# Side-chain recognition between a minibinder and a DUF3224 protein

The target, a DUF3224 domain-containing protein from Pseudomonadota, presents a site built from β-strands and glycine-rich loops. Charged groups are few, and nonpolar side chains lie among threonine hydroxyls and backbone amides. The chemical problem is to cover such a mixed surface without leaving its polar groups stripped of water and short of partners.

Target sequence: MHATGHFDVKVTPQTPDNPQARASGLARLSLDKQFHGDLDATSQGEMLAAGDGTTSGAYVALEKVTGKLHGRSGTFVLVHRALMVDGTPQEWTVVVVPGSGTGELAGLAGTMTITIAGGKHSYDLGYALPAR

Starting 77-residue minibinder: MSREVRAAYDLAKSEYPGATLSPRKLRRNGRTLVVVEVREPNGLVYPVTYVIEGDLITFLGVVLLSPEEARRQARAR

Predicted structure:
Amino acid sequence: MHATGHFDVKVTPQTPDNPQARASGLARLSLDKQFHGDLDATSQGEMLAAGDGTTSGAYVALEKVTGKLHGRSGTFVLVHRALMVDGTPQEWTVVVVPGSGTGELAGLAGTMTITIAGGKHSYDLGYALPAR
Amino acid sequence: MSREVRAAYDLAKSEYPGATLSPRKLRRNGRTLVVVEVREPNGLVYPVTYVIEGDLITFLGVVLLSPEEARRQARAR
């Protein structure tokens, strides 16, 4: 099955608040999203990122999504990772964390593709739910 | 400002509300990149890089260094 729509996102950098964050120098950011369309939900998440500041780097993130997927209510977690190598995006994946689904979304599995065009973040979540 | 820079700036403005944004364009491996320096009111400064592929902007947030570490690395170059 595929769920499609758009989302808004606000990204907020976090001041280091523990010795590991200060020592590593990794960027820490919070994510706050509003999904519209087939996924009618909000999410809150955290991101860690590193790189050379221009052409190469990586990020990972986890975000908890709360709302309705094609009318089914529950929560699930998305895990993100991506690399950029010399200006080329690589290994950009967004996946439903196995076992993270709750409520009517228990057993949810899927992969999300994100596209940005015309100032909009579009998503396509290809997903499956267990047989009844 | 060019179309690519405007597009990346507008996207960054929506993603990082309240920040001061300073974009610059560069070319790498046949791609146009826009690096946006994001300055937060609390003093954090970090770059975010947007990849331009035709009319499509592929988001890849490369968020990197504390202001202190960024300054340190700049001196080492």

All structures and binding outcomes here are computed predictions, not measurements. Each design is made from, and compared with, the current lead, initially the starting sequence.

## 1. L56V

L56V is predicted to lower affinity sharply, and the starting sequence remains the lead. Binder Leu56, on strand 4, rests against target Ala117. Valine is shorter and branches nearer the backbone, so it may fail to reach that methyl group. The variant cannot be placed reliably on the target, which leaves this explanation tentative.

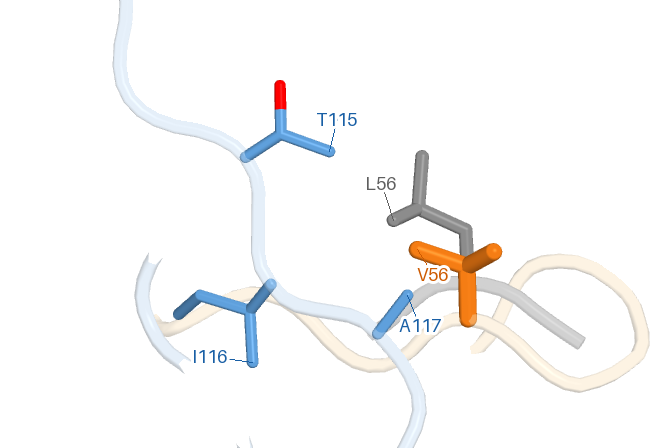
L56V laid onto the earlier design's pose, with the old side chain gray, the new one orange, and target Thr115, Ile116 and Ala117 blue. Throughout, dashed lines are the polar contacts of just the one model drawn; the text follows the consensus of the predictions, so the two can differ.

## 2. V51L

The substitution modeled here is V51L, and it appears to enhance binding greatly. This design becomes the current lead. Binder Val51, on strand 3, lies against target Pro89, whereas leucine only grazes Gly87 and Pro89.

The binder shifts as a whole: its Tyr16 gains contact with target Pro13, and its Asn42 and Leu44 reach target Thr15, while some contacts with target Gly53, Asp86 and Gly87 are lost. The benefit plausibly comes from this reseating more than from leucine's own packing.

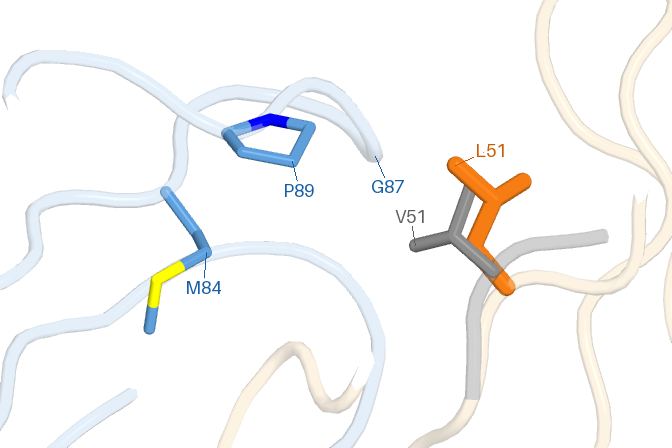
V51L beside target Met84, Gly87 and Pro89.

## 3. P47D

With P47D, the binder is expected to grip the target about as well as before, so proline stays. Binder Pro47, on strand 3, only brushes target Gly53, and aspartate finds no lasting partner. Elsewhere, binder Arg28 loses its salt bridge to target Asp86 while binder Arg31 gains a hydrogen bond to that residue's backbone, perhaps in compensation.

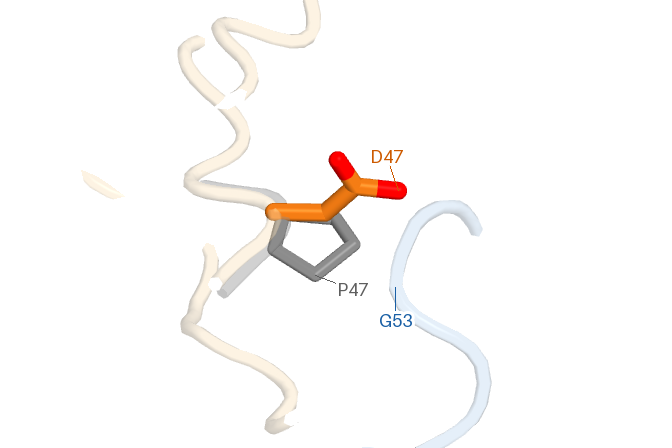
P47D near target Gly53.

## 4. G61Y

G61Y is predicted to bind far more loosely than the current lead and is set aside. Binder Gly61, on strand 4, scarcely meets target Met84. Tyrosine lies against target Ser56, Gly57 and Met84 and hydrogen-bonds to the backbone from Thr54 to Ser56.

However, binder Phe59 loses its packing against target Met47 and Tyr59. The added ring may prop the surfaces apart, gaining polar contacts at the expense of more valuable nonpolar ones.

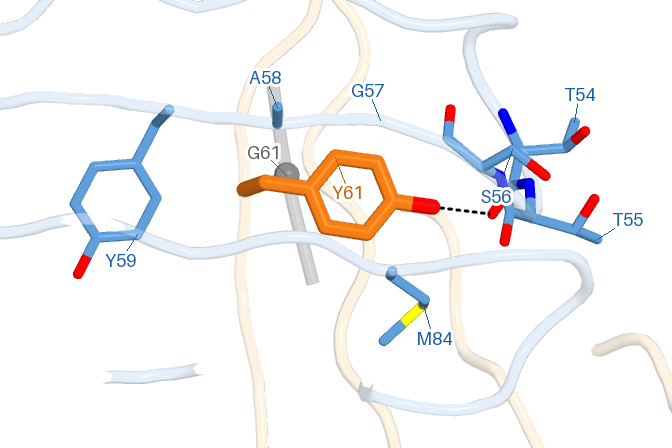
G61Y with target Thr54 through Tyr59 and Met84.

## 5. R31H and F59Y

The variant carrying R31H and F59Y is dropped, with much weaker predicted binding. In the lead, binder Arg31 on strand 2 hydrogen-bonds to target Thr88, and binder Phe59 on strand 4 nestles against target Met47 and Tyr59. No dependable arrangement emerges for the variant. Burying a new hydroxyl could be costly, but this design cannot separate the two substitutions.

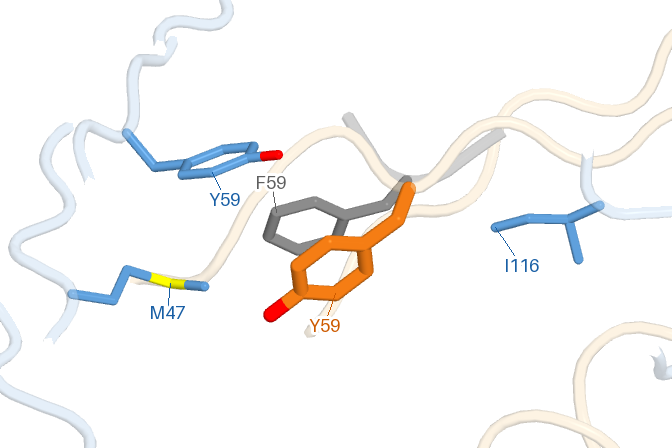
F59Y with target Met47, Tyr59 and Ile116.

## 6. I57Y

I57Y lowers the computed affinity steeply, and isoleucine is retained. Binder Ile57, on strand 4, pairs with target Ile116 through a backbone hydrogen bond and also packs against it. Tyrosine keeps both interactions and adds target Ala117, so the local contacts do not explain the loss. Small rearrangements elsewhere, including binder Glu15 leaving target Val9, may reflect a poorer fit for the larger ring.

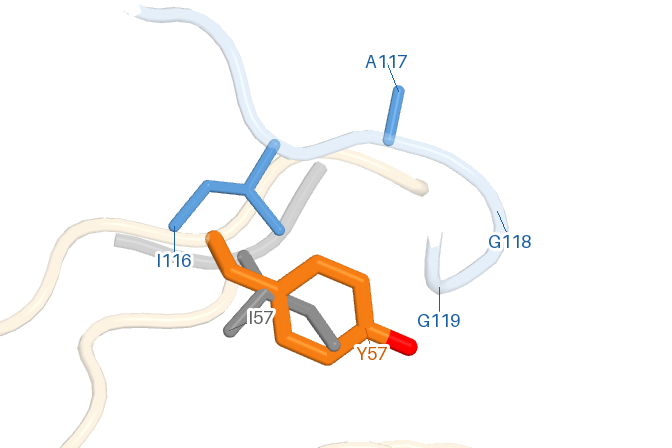
I57Y alongside target Ile116 through Gly119.

## 7. S22Y and Y46V

Modeled together, S22Y and Y46V appear to enhance binding, and both join V51L in the current lead. Binder position 22, on strand 1, has no persistent target contact before or after. On strand 3, binder Tyr46 touches target Pro13 and Ala27 and hydrogen-bonds to the Gln14 backbone, while valine keeps only Pro13.

Nearby binder Leu44 now spreads across target Pro13 and Gln14 as well as Thr15. A smaller, strand-favoring residue may let this segment settle, although neither substitution can be credited alone.

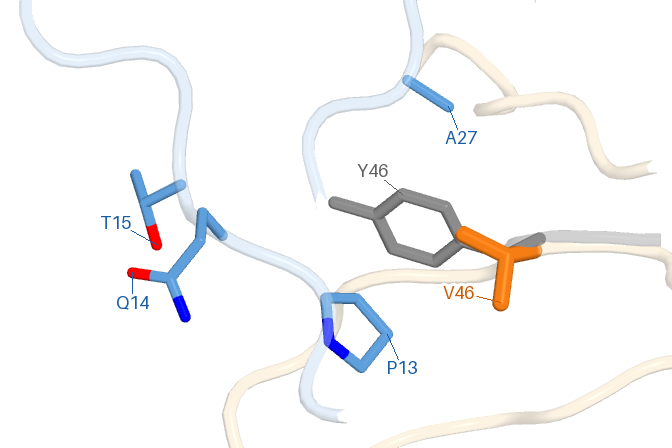
Y46V with target Pro13, Gln14, Thr15 and Ala27.

## 8. R31T and F59Y

With R31T and F59Y, the binder's predicted grip is far worse, and neither is kept. The variant has no trustworthy placement, so the fate of the contacts with target Thr88, Met47 and Tyr59 is unknown. F59Y is shared with design 5, which casts suspicion on the hydroxyl, but both designs also remove binder Arg31.

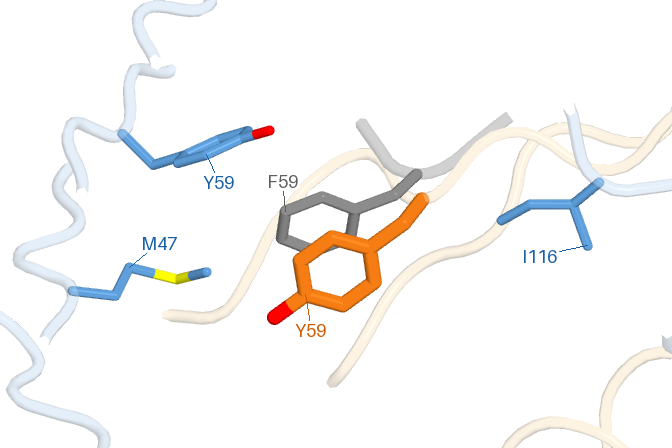
F59Y near target Met47, Tyr59 and Ile116.

## 9. V5E

V5E is probably indistinguishable from the current lead in predicted binding and is not adopted. Binder position 5, on helix 1, makes no sustained target contact as valine or glutamate. The new charge presumably lies too far from the interface to matter.

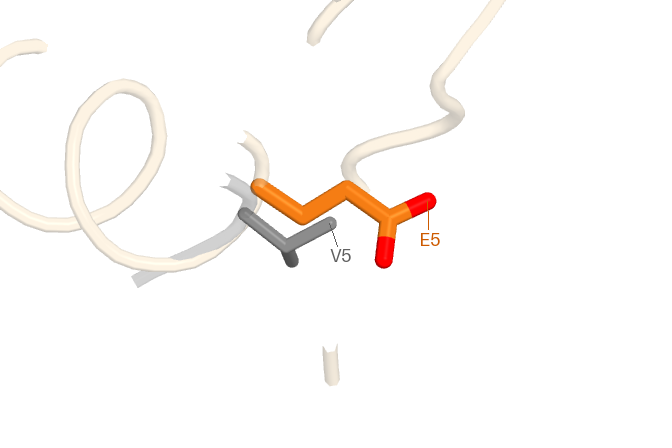
V5E, with no target residue close enough to be drawn.

## 10. L33V and V63R

The variant with L33V and V63R brings no predicted gain or loss, and the lead stands. At binder position 33, on strand 2, valine reaches target Thr55 as leucine does. In a binder loop, Val63 covers target Gly51 and Gly53, whereas arginine touches only Gly53. Both positions seem permissive, unless opposing effects cancel.

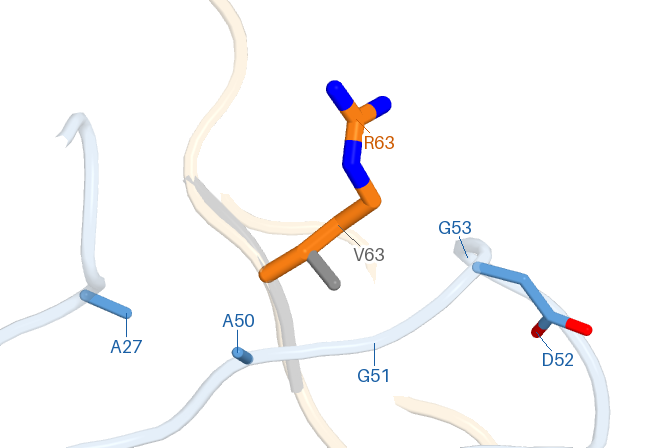
V63R with target Ala27 and Ala50 through Gly53.

## 11. S14W and R28H

S14W and R28H together leave the computed affinity essentially unchanged and are not carried forward. Binder position 14, on helix 1, merely skims the target around Val9 with either side chain. On strand 1, binder His28 keeps arginine's contact with target Thr55 and touches Asp86 without the salt bridge. Binder Asn29 also loses its hydrogen bond to Asp86. These polar links may be worth little because water competes for them.

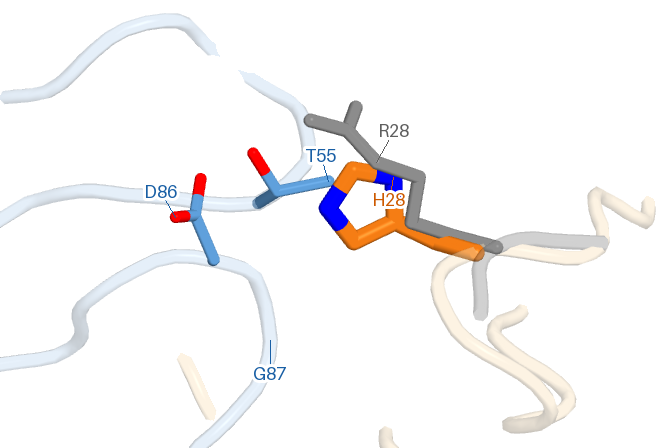
R28H beside target Thr55, Asp86 and Gly87.

## 12. F59M

The model for F59M suggests that binding is unaffected, and phenylalanine remains. Binder Met59 lies against the same target residues, Met47 and Tyr59. An aromatic ring thus seems dispensable when a flexible nonpolar chain of similar size takes its place.

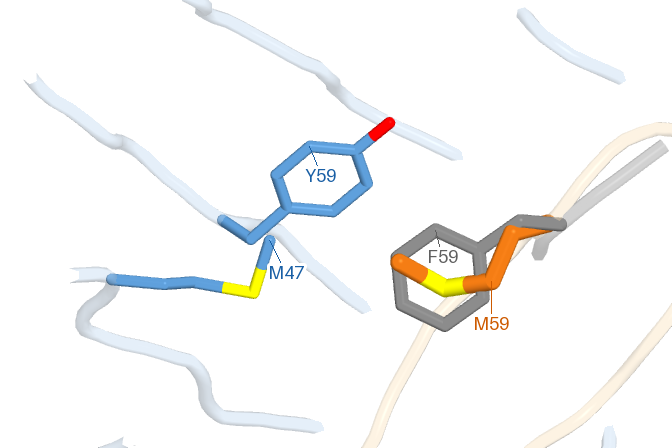
F59M with target Met47 and Tyr59.

## 13. R31N

With R31N, the binder is predicted to hold the target about equally well, and the lead is unchanged. Binder Asn31 preserves the hydrogen bond to target Thr88 and adds one to the Gly87 backbone. Arginine's charge and length appear unnecessary. This strengthens the suspicion of F59Y in designs 5 and 8, though histidine and threonine need not behave like asparagine.

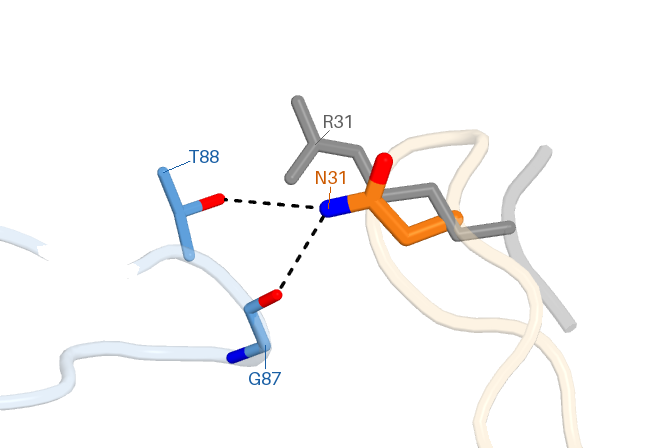
R31N beside target Gly87 and Thr88.

## 14. E15L

E15L is expected to bind about as tightly as the current lead and is not taken up. Binder Glu15, on helix 1, touches and hydrogen-bonds to target His121, which leucine exchanges for packing against target Val9. The backbone hydrogen bond to target Val11 survives, which may explain why such different side chains serve equally.

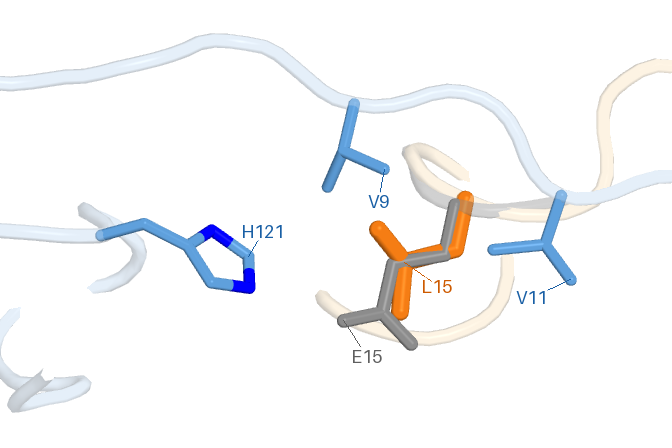
E15L with target Val9, Val11 and His121.

## 15. L44N

The L44N variant is dropped because its predicted binding is much worse. Binder Leu44, on strand 3, covers target Pro13, Gln14 and Thr15. Asparagine is similar in size but offers only a hydrogen bond to Thr15. That bond probably cannot repay both the lost packing and the cost of removing water from an amide.

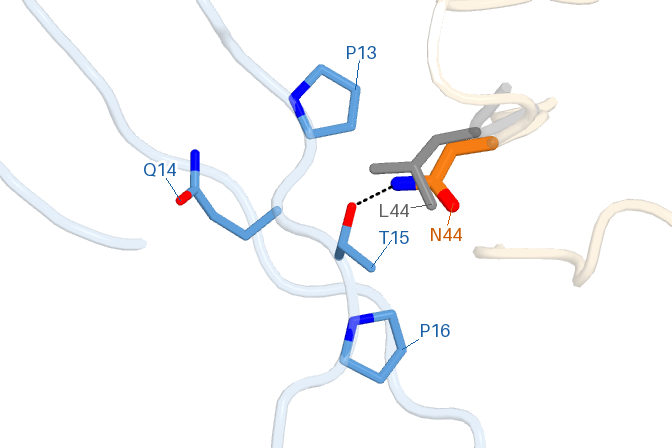
L44N alongside target Pro13 through Pro16.

## 16. F59M and V62W

F59M with V62W greatly lowers predicted affinity, and the lead is retained. Binder Val62, on strand 4, touches target Leu29. Tryptophan extends further, onto target Met47, Ala49 and Tyr59, while binder Met59 leaves Met47 and Tyr59 for target Ile116.

Since F59M alone is neutral, the loss points to tryptophan, by itself or in this combination. Its ring seems to compete for the patch that binder position 59 otherwise fills.

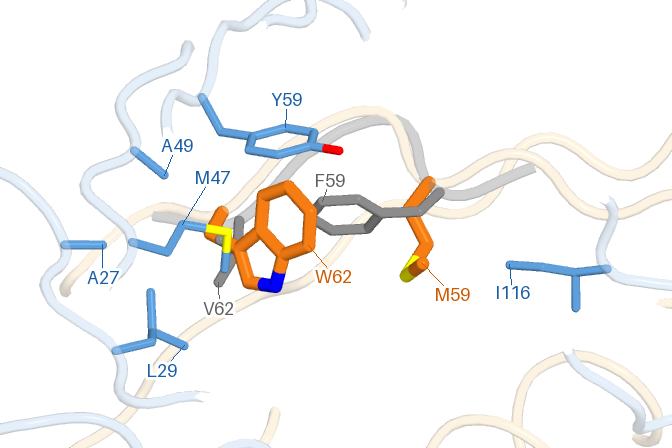
V62W and F59M with target Leu29, Met47, Ala49, Tyr59 and Ile116.

## What this target wants from a binder

The best of the series is design 7, which carries S22Y, Y46V and V51L and is predicted to bind far better than the start, with a confidently modeled interface.

Final sequence: MSREVRAAYDLAKSEYPGATLYPRKLRRNGRTLVVVEVREPNGLVVPVTYLIEGDLITFLGVVLLSPEEARRQARAR

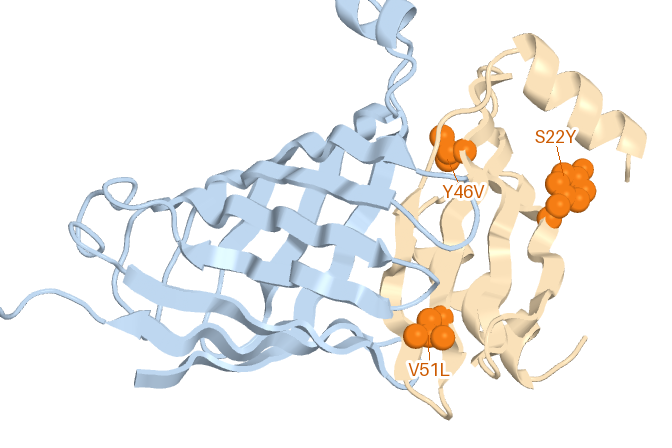
The final complex, with the target pale blue, the binder pale orange and the side chains that differ from the start as orange spheres.

The predictions favor backbone hydrogen bonds supported by nonpolar side chains of fitting size. Binder Glu15, Asp55 and Ile57 pair through their backbones with target Val11, Gly118 and Ile116, respectively. Along binder strand 4, the preferred residues are Leu56, Ile57, Gly61 and Val62, with phenylalanine or methionine at 59 covering target Met47 and Tyr59. On strand 3, the models favor Leu51, a leucine at 44 against target Pro13 to Thr15, and Val46, tested only together with Tyr22.

Binder positions 5, 14, 15, 28, 33, 47 and 63 tolerate the substitutions tried, some only as pairs, and 31 accepts a hydrogen-bonding asparagine. The predictions argue against shortening binder Leu56, making Leu44 polar, placing large rings at 57, 61 or 62, and probably adding a hydroxyl at 59. In these models, extra local contacts do not help when they displace existing nonpolar packing.